# Side-chain chemistry at a minibinder interface with a Reichenbachiella IPExxxVDY family protein

An exposed β-strand poses two chemical problems for a binder: its backbone needs hydrogen-bond partners to replace water, and the surrounding side chains, some oily and some charged, need compatible neighbours. Such a site, on an IPExxxVDY family protein from Reichenbachiella, was the target of a 72-residue minibinder. All structures and outcomes described here were computed from models of the interface rather than measured.

Target sequence: MSRSVKKLKLKADYSYDFHLIGIISQSKDYTVSWAINRALDIGLKKESDLEVDLKNAEKLTISNFVFENDFRRFTLLANKVLTETAMTQKLFVPSLGTFDFLLKIEEFEETSDLELLFTALRRSEKIDSIVKLDVKKIKEKESFLF

Starting binder: MNPILSYDSSTRSYSLELDDDNLIYVIVKSLRSLRRILKQFGDLKITEVEFNDERAEYAFYIFLEIIRKHNQ

Folding the sequences together gives this model.
């Protein structure tokens, strides 16, 4: 089956066709990843950290957990990280500073019912808060195009 | 549409359904966490709230106080 003509023509226009969920949790990244795997029955695995270049030669190293099947890709990102020098805490997405983690969900074949996803996630004792975010209204929305 | 506040006793958590900006659907285990989230989105205005669970009635009054302060 050929790829959608709309998708091919709009690659440069960035449609932001993914869901973004903000997570508040006091747990470590691997614990939150485990909690999401248990709640959603998926297999997030640690991948190479994302490196984000800051001005003044600083770099942020962002914990990155990914699971992908034929229908969806889940990407769990830490939003609060130490600088390379470990002197200060920096944010991957500063306008979302309330959230400790960000969960990106890309859907390839069908649209999920996010209410069911939230119902599953709210059962976890490792997750304090879950917020559906409107990606298009985030100041740093281009940070999610990796 | 009016935000809808609900409580789920099995998870001991509140949900707030919004059709606005960055807070379309929020789940929190305490109303203090809700206040933190709302402060992050300072230009969000909530003028009316629907209440759909009698078990959440007490929390509804606390929620209205949080909303009133947020709108100031």
């Amino acid at each position: 089956m050929s790829r959608s003509v709309k998708k091919l023509k709009l690659k440069a226009d960035y449609s932001y066709d993914f869901h973004l969920i903000g997570i508040i949790s006091q747990s470590k990244d691997y614990t939150v990843s485990w909690a999401i795997n248990r709640a959603l029955d998926i297999g997030l695995k640690k991948e190479s950290d994302l490196e984000v270049d800051l001005k003044n030669a600083e770099k942020l190293t962002i914990s990155n957990f990914v699971f992908e099947n034929d229908f969806r890709r889940f990407t769990l990102l830490a939003n609060k990280v130490l600088t390379e020098t470990a002197m200060t805490q920096k944010l991957f997405v500063p306008s979302l500073g309330t959230f400790d983690f960000l969960l990106k969900i890309e859907e390839f074949e069908e649209t999920s019912d996010l209410e069911l996803l939230f119902t599953a996630l709210r059962r976890s004792e490792k997750i304090d808060s879950i917020v559906k975010l409107d990606v298009k209204k985030i100041k740093e929305k281009e940070s999610f195009l990796f | 549409m009016n935000p809808i506040l609900s409580y789920d006793s099995s998870t001991r958590s509140y949900s707030l359904e919004l059709d606005d900006d960055n807070l379309i659907y929020v789940i929190v285990k305490s109303l203090r966490s809700l206040r933190r989230i709302l402060k992050q989105f300072g230009d969000l205005k909530i003028t009316e709230v629907e209440f759909n669970d009698e078990r959440a009635e007490y929390a509804f009054y606390i929620f209205l106080e949080i909303i009133r302060k947020h709108n100031q």

In the starting model, the binder's third strand paired with the target's backbone through Tyr25, Ile27 and Lys29. Binder Thr11 and Ser13 met Arg122 on a target helix, while the binder's first helix lay against target Ile24, Thr98 and Val131. Every mutation was made in the binder, on the best design so far.

## S13D and L18R

Predicted affinity declined sharply with S13D and L18R. In the second strand, binder Ser13 had hydrogen-bonded to target Arg122, while Leu18 had no steady contact. The variant could not be placed reliably on the target, leaving the cause unresolved, and the starting design was kept.

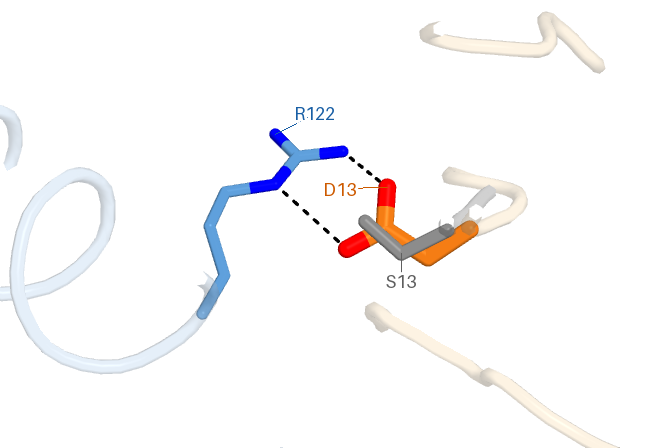
Close-up of S13D beside target Arg122, with the old side chain in gray, the new one in orange and target residues in blue. Here and below, any dashes link polar atoms that lie close in one sampled model; the text counts only contacts that most of the models share.

## Y25I and Q40F

Checked in silico, Y25I with Q40F looked like an upgrade. Binder Ile25 preserved the tyrosine's packing on target Phe118 and backbone pairing with Lys132. In the first helix, Gln40 had hydrogen-bonded to target Ser95 and Thr98; Phe40 instead packed against Leu96, Thr98, Phe99 and Leu133. Binder Ile27 also gained a backbone hydrogen bond to target Ser129. Covering a largely nonpolar patch with a ring plausibly helped, although neither mutation was tested alone. Both were carried forward.

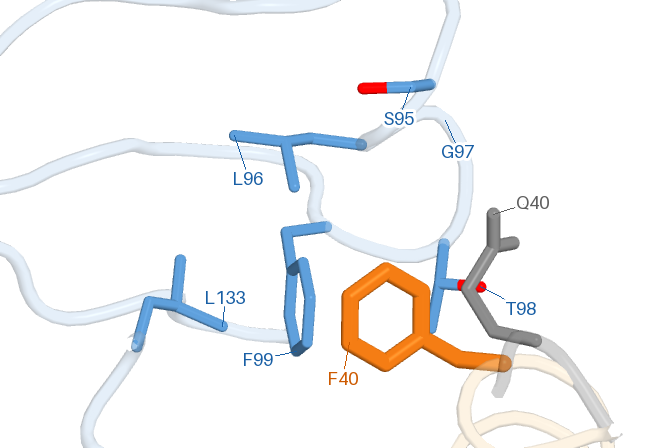
Close-up of Q40F among target Ser95, Leu96, Thr98, Phe99 and Leu133.

## D8F and K29R

With D8F and K29R in place, the target was predicted to be engaged far less well. Binder Asp8, in the first strand, had rested against target Arg122. Lys29, in the loop after the third strand, had hydrogen-bonded to the backbone of target Arg122, Ser124 and Ile127 and paired with Asp128. No dependable arrangement emerged to show which change mattered, and both were dropped.

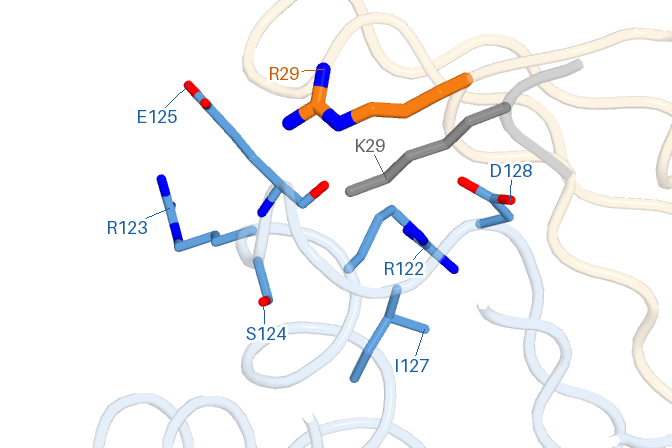
Close-up of K29R near target Arg122, Ser124, Ile127 and Asp128.

## V26Y

For V26Y, computed binding was lower. Both valine and tyrosine at this third-strand position packed on target Val131, so the ring added bulk without finding another partner. It may have fitted less comfortably between the chains, and Val26 was retained.

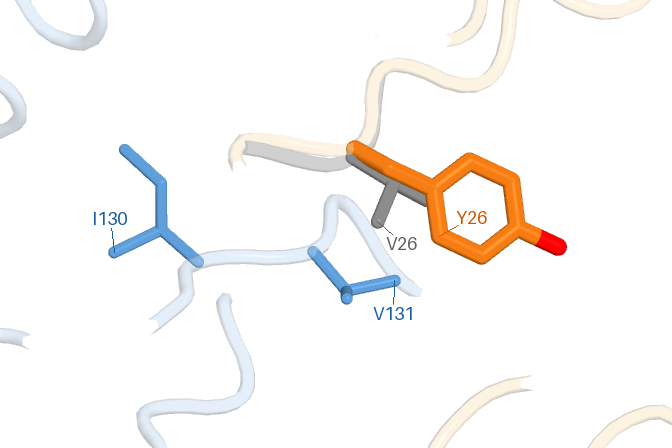
Close-up of V26Y beside target Ile130 and Val131.

## S13D and N22T

The affinity prediction for S13D with N22T fell below that of the best design so far. Binder Asp13 exchanged the serine's hydrogen bonds to target Arg122 for a salt bridge, and third-strand Thr22 packed on target Asp134, which the asparagine had only grazed. Meanwhile, binder Ser33 lost its hydrogen bond to target Asp128. The new contacts may not have repaid those losses, and the pair was discarded.

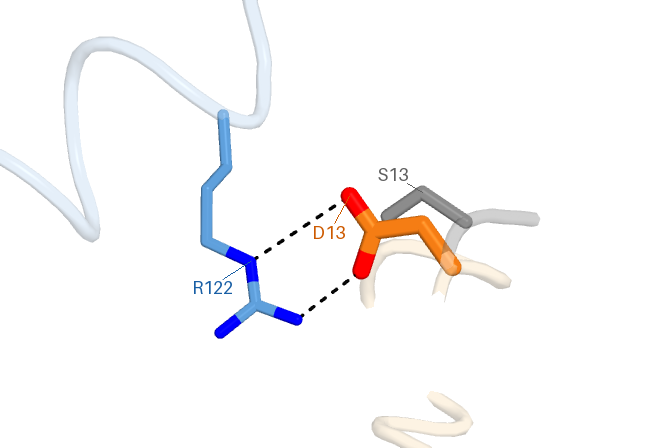
Close-up of S13D with target Arg122.

## T11P and S15T

Modelling marked T11P with S15T as a downgrade. Binder Pro11 still packed on target Arg122 and Arg123 but lacked the loop threonine's hydrogen bond to Arg122. Second-strand Thr15 gained a bond to that arginine, while Ser13 lost its backbone bond to it. This rearrangement seemed a poor exchange, possibly aggravated by proline's rigidity, and neither mutation was kept.

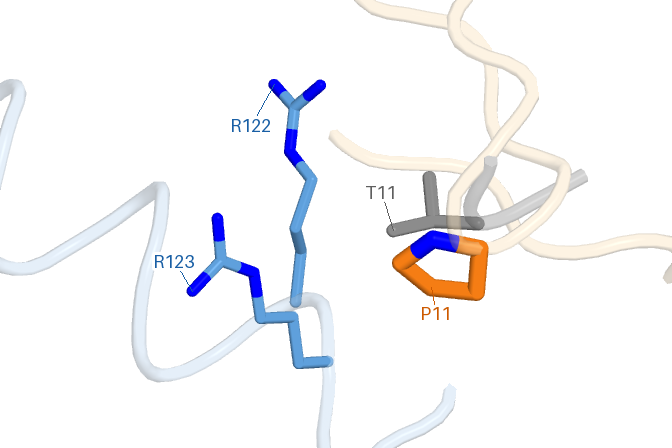
Close-up of T11P against target Arg122 and Arg123.

## S30N

Carrying S30N, the binder was expected to engage the target about as well as before. The amide took over the loop serine's hydrogen bond to target Asp128, although binder Ser33 lost its own bond to that residue. Either polar side chain apparently served, and Ser30 stayed.

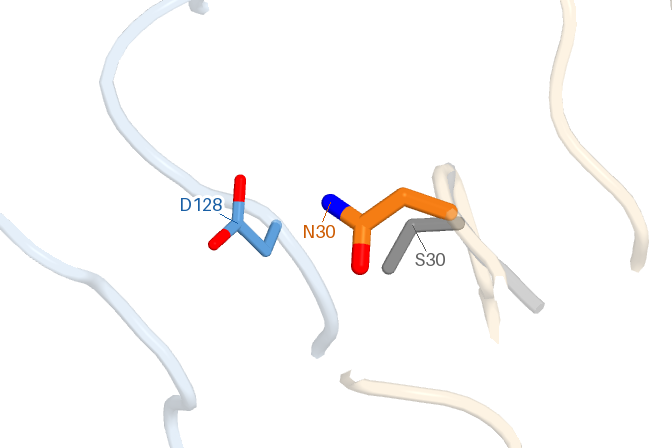
Close-up of S30N beside target Asp128.

## D8Y and V28K

For D8Y with V28K, predicted binding was much lower. Binder Asp8 had lain against target Arg122, and third-strand Val28 had only brushed Asp128 and Ser129. Although lysine could in principle complement that aspartate, the variant yielded no trustworthy complex from which to judge either mutation. Both were set aside.

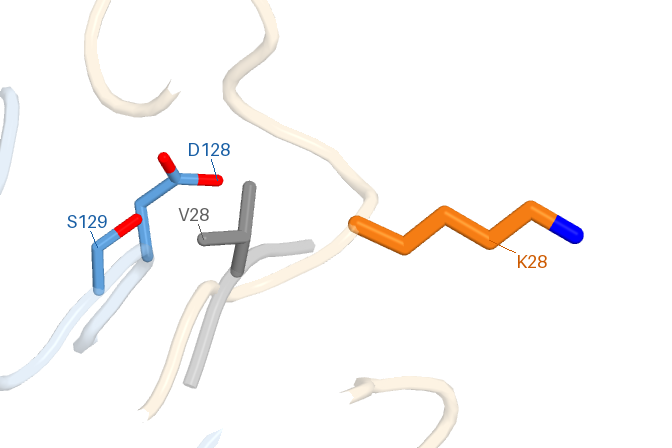
Close-up of V28K near target Asp128 and Ser129, with the variant laid onto the earlier design's pose.

## L23V

Modelled affinity declined with L23V. At this third-strand position, leucine and valine alike made only glancing contact with target Lys132, so the contacts did not explain the result. Leu23 was retained.

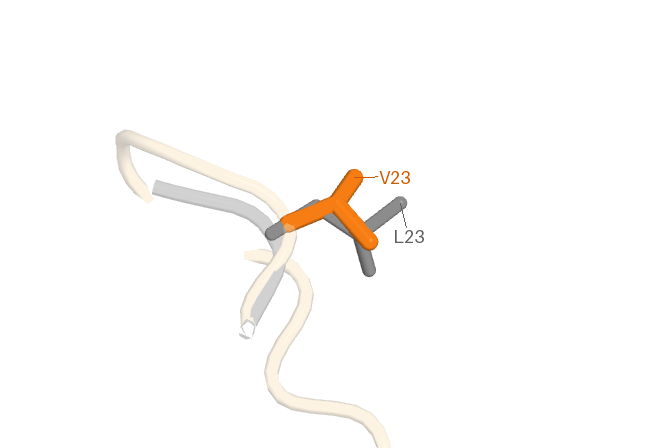
Close-up of L23V, with no target residue near enough to be drawn.

## D8N

In silico, D8N appeared to weaken the binder. Asp8 had packed against target Arg122, whereas Asn8 scarcely reached it. Since the two side chains are similar in size, the negative charge probably favoured the approach to the arginine. The aspartate was kept.

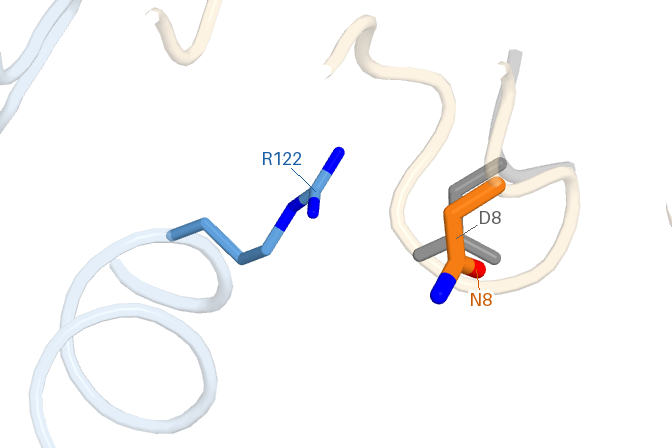
Close-up of D8N beside target Arg122.

## V26A and I37V

With V26A and I37V in place, the modelled binder engaged the target better than the best design so far. Both smaller side chains still packed on target Val131, though Val37, in the first helix, no longer reached target Ile24. Along the third strand, binder Ile24 gained a backbone hydrogen bond to target Lys132, Ile27 gained packing on Thr119, and Val28 settled against Ser129. Binder Thr11 and Ser13 gave up hydrogen bonds to target Arg122, and Thr11 left Arg123.

Trimming the side chains around target Val131 may have let the strand seat more closely. Their separate contributions were unknown, and both were carried forward.

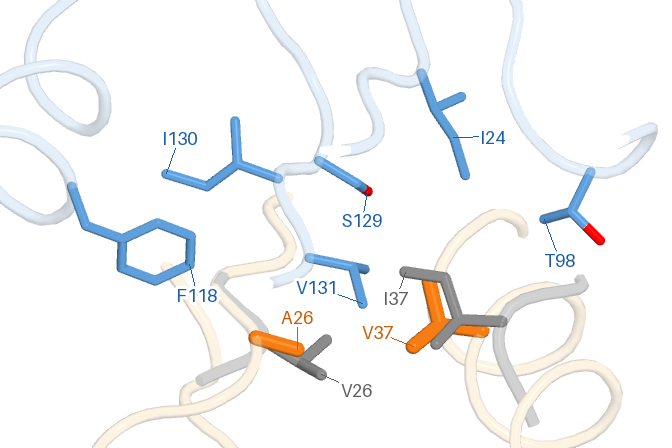
Close-up of I37V and V26A around target Ile24, Phe118, Ile130 and Val131.

## S13D

For S13D alone, computed binding held steady. Binder Ser13 by now hardly touched target Arg122, while Asp13 formed a salt bridge with it. An exposed ion pair may recover little more than the cost of displacing water from its charges. Ser13 remained.

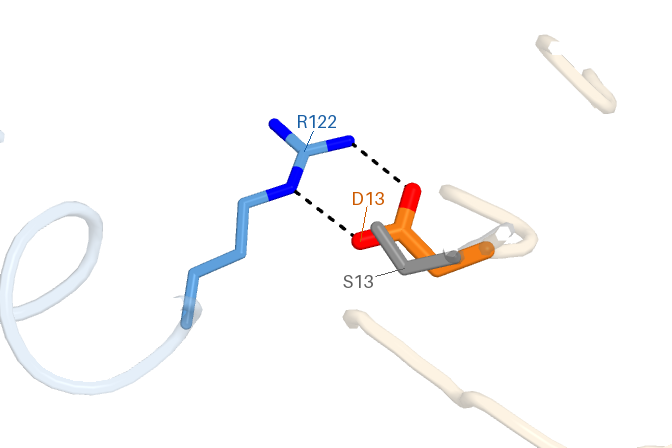
Close-up of S13D facing target Arg122.

## K29R and R36Y

Predicted affinity dropped with K29R and R36Y. Binder Arg29 preserved the lysine's backbone bonds and added packing on target Glu125, while Thr11 and Ser13 regained hydrogen bonds to Arg122. In the first helix, Arg36 had packed on target Ile24 and bonded to the backbone of Thr98, despite the nearby positive charge of Lys80. Tyr36 barely reached Ile24 or Thr98. That loss was a plausible cause, though not an isolated one, and both mutations were dropped.

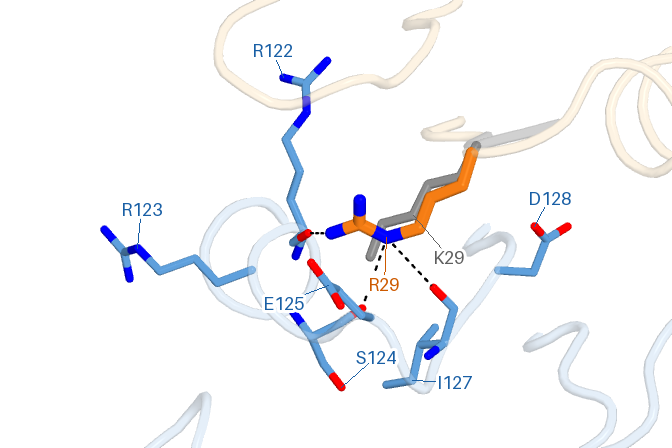
Close-up of K29R among target Arg122, Ser124, Glu125, Ile127 and Asp128.

## L23V and A26I

When modelled, L23V with A26I looked like a severe downgrade. Binder Val23 lost the packing that Leu23 had by then acquired on target Glu115, and Ile26 left Val131, only skimming Ile130. Binder Ile24 lost its bond to target Lys132, and Ile27 its packing on Thr119. New contacts from binder Ser13 to target Arg122 and from Ser33 to target Ile24 did not compensate. A bulkier residue 26 may have unseated the strand, though L23V had also been unfavourable alone. Neither was kept.

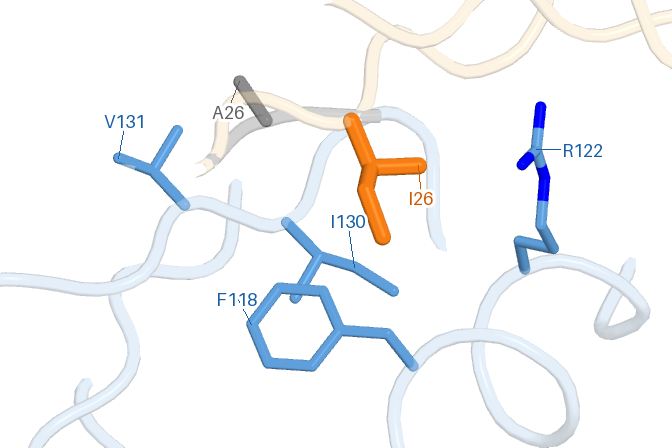
Close-up of A26I near target Phe118, Arg122, Ile130 and Val131.

## A26G and K29R

With A26G and K29R, predicted engagement of the target was far poorer. Binder Gly26 lost target Val131, and Arg29 exchanged all the lysine's backbone bonds for packing and a salt bridge with target Glu125. Binder Leu23, Ile24 and Ile27 also lost contacts, while Thr11, Ser13 and Ser33 gained some, suggesting a shifted binder. Because Arg29 had held those bonds alongside Ala26, glycine's flexibility and missing methyl group may have contributed. The pair was discarded.

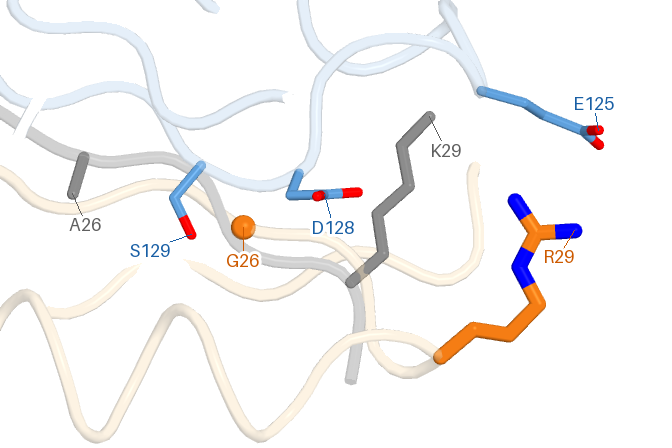
Close-up of K29R and A26G with target Glu125, Asp128 and Ser129, with the old binder laid onto the new pose.

## S30T

For S30T, expected binding was essentially unchanged. Binder Thr30 kept the hydrogen bond to target Asp128, and its extra methyl group found no new partner. Ser30 was left in place.

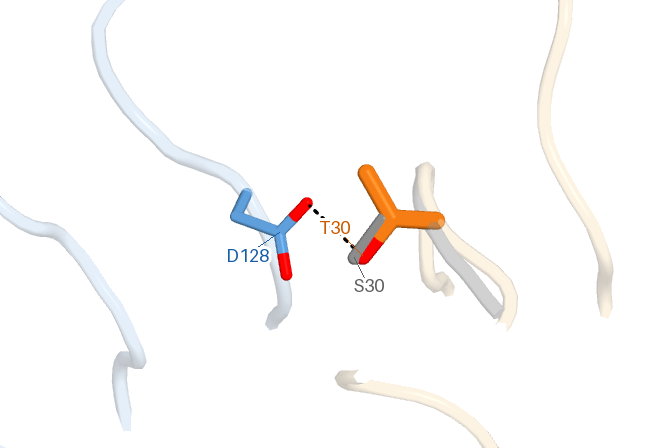
Close-up of S30T beside target Asp128.

## K29E and F40Y

Computed affinity fell steeply with K29E and F40Y. Binder Glu29 still paired with the backbone of target Asp128, but brought a like charge close to it and lost the bonds to Arg122, Ser124 and Ile127. Tyr40 kept the phenylalanine's partners, while binder Ile27 lost target Thr119. The charge reversal was the likelier cause, since a carboxylate cannot donate hydrogen bonds to backbone carbonyls, but it was not tested alone. Both mutations were dropped.

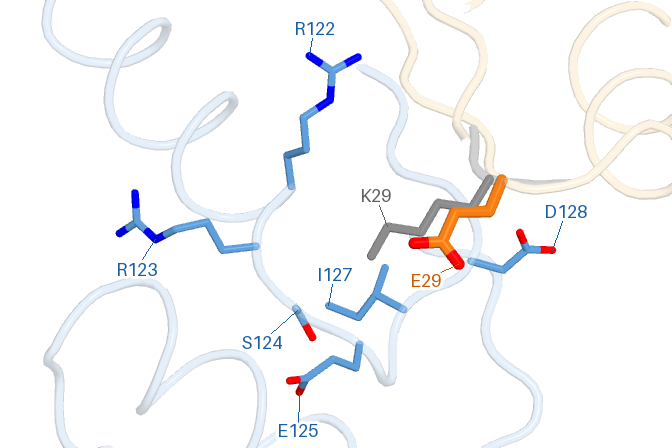
Close-up of K29E near target Arg122, Ser124, Ile127 and Asp128.

## E17F

Checked computationally, E17F looked like an improvement. Neither side chain at this second-strand position made steady contact with the target, and the only gain was packing of binder Lys29 on target Arg122. Glu17 had lain near target Glu115 in the starting model, so removing its charge might have helped, but the contacts offered no firm explanation. Phe17 was adopted.

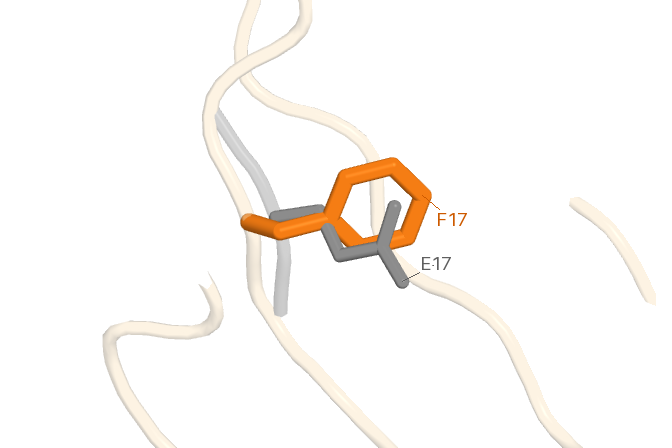
Close-up of E17F, with no target residue within drawing range.

## The final design

The best design overall combined E17F, Y25I, V26A, I37V and Q40F. Its interface was modelled with confidence, and its predicted binding was far better than that of the start.

Final binder: MNPILSYDSSTRSYSLFLDDDNLIIAIVKSLRSLRRVLKFFGDLKITEVEFNDERAEYAFYIFLEIIRKHNQ

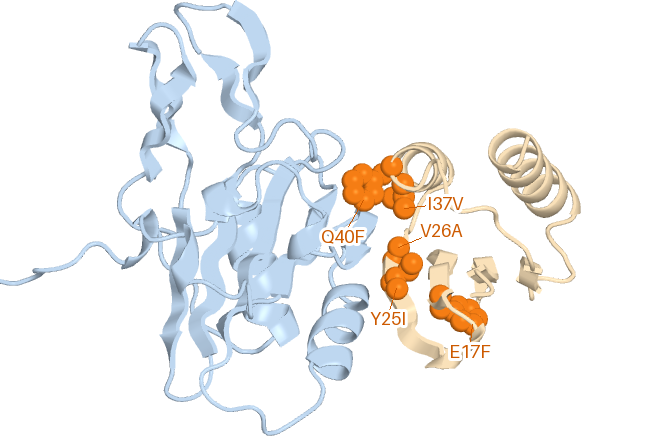
The whole final complex, with the target in pale blue, the binder in pale orange and side chains that differ from the start as orange spheres.

## What the target asks of a binder

The predictions favoured a closely seated strand, with binder residues 25, 27 and 29 pairing with the backbone of target Lys132, Ile130 and Asp128, and binder Ile24 and Ile27 covering target Phe118. Opposite target Val131, they preferred small nonpolar side chains, Ala26 and Val37, adopted together. Phe40 suited the patch around target Leu96, Phe99 and Leu133. Lys29 supplied a positive donor to the backbone at the end of the target's helix, and Arg36 bridged target Ile24 and Thr98. Asp8 and Leu23 were worth preserving, Phe17 was favoured for unclear reasons, and position 30 accepted serine, threonine or asparagine.

The models disfavoured designs with bulky residues or glycine at position 26, and every design that replaced Lys29 or Asp8, although most of these carried a second mutation. New salt bridges to target Arg122 or Glu125 never accompanied a predicted gain; the models instead favoured designs that preserved backbone pairing and fitted nonpolar side chains around it.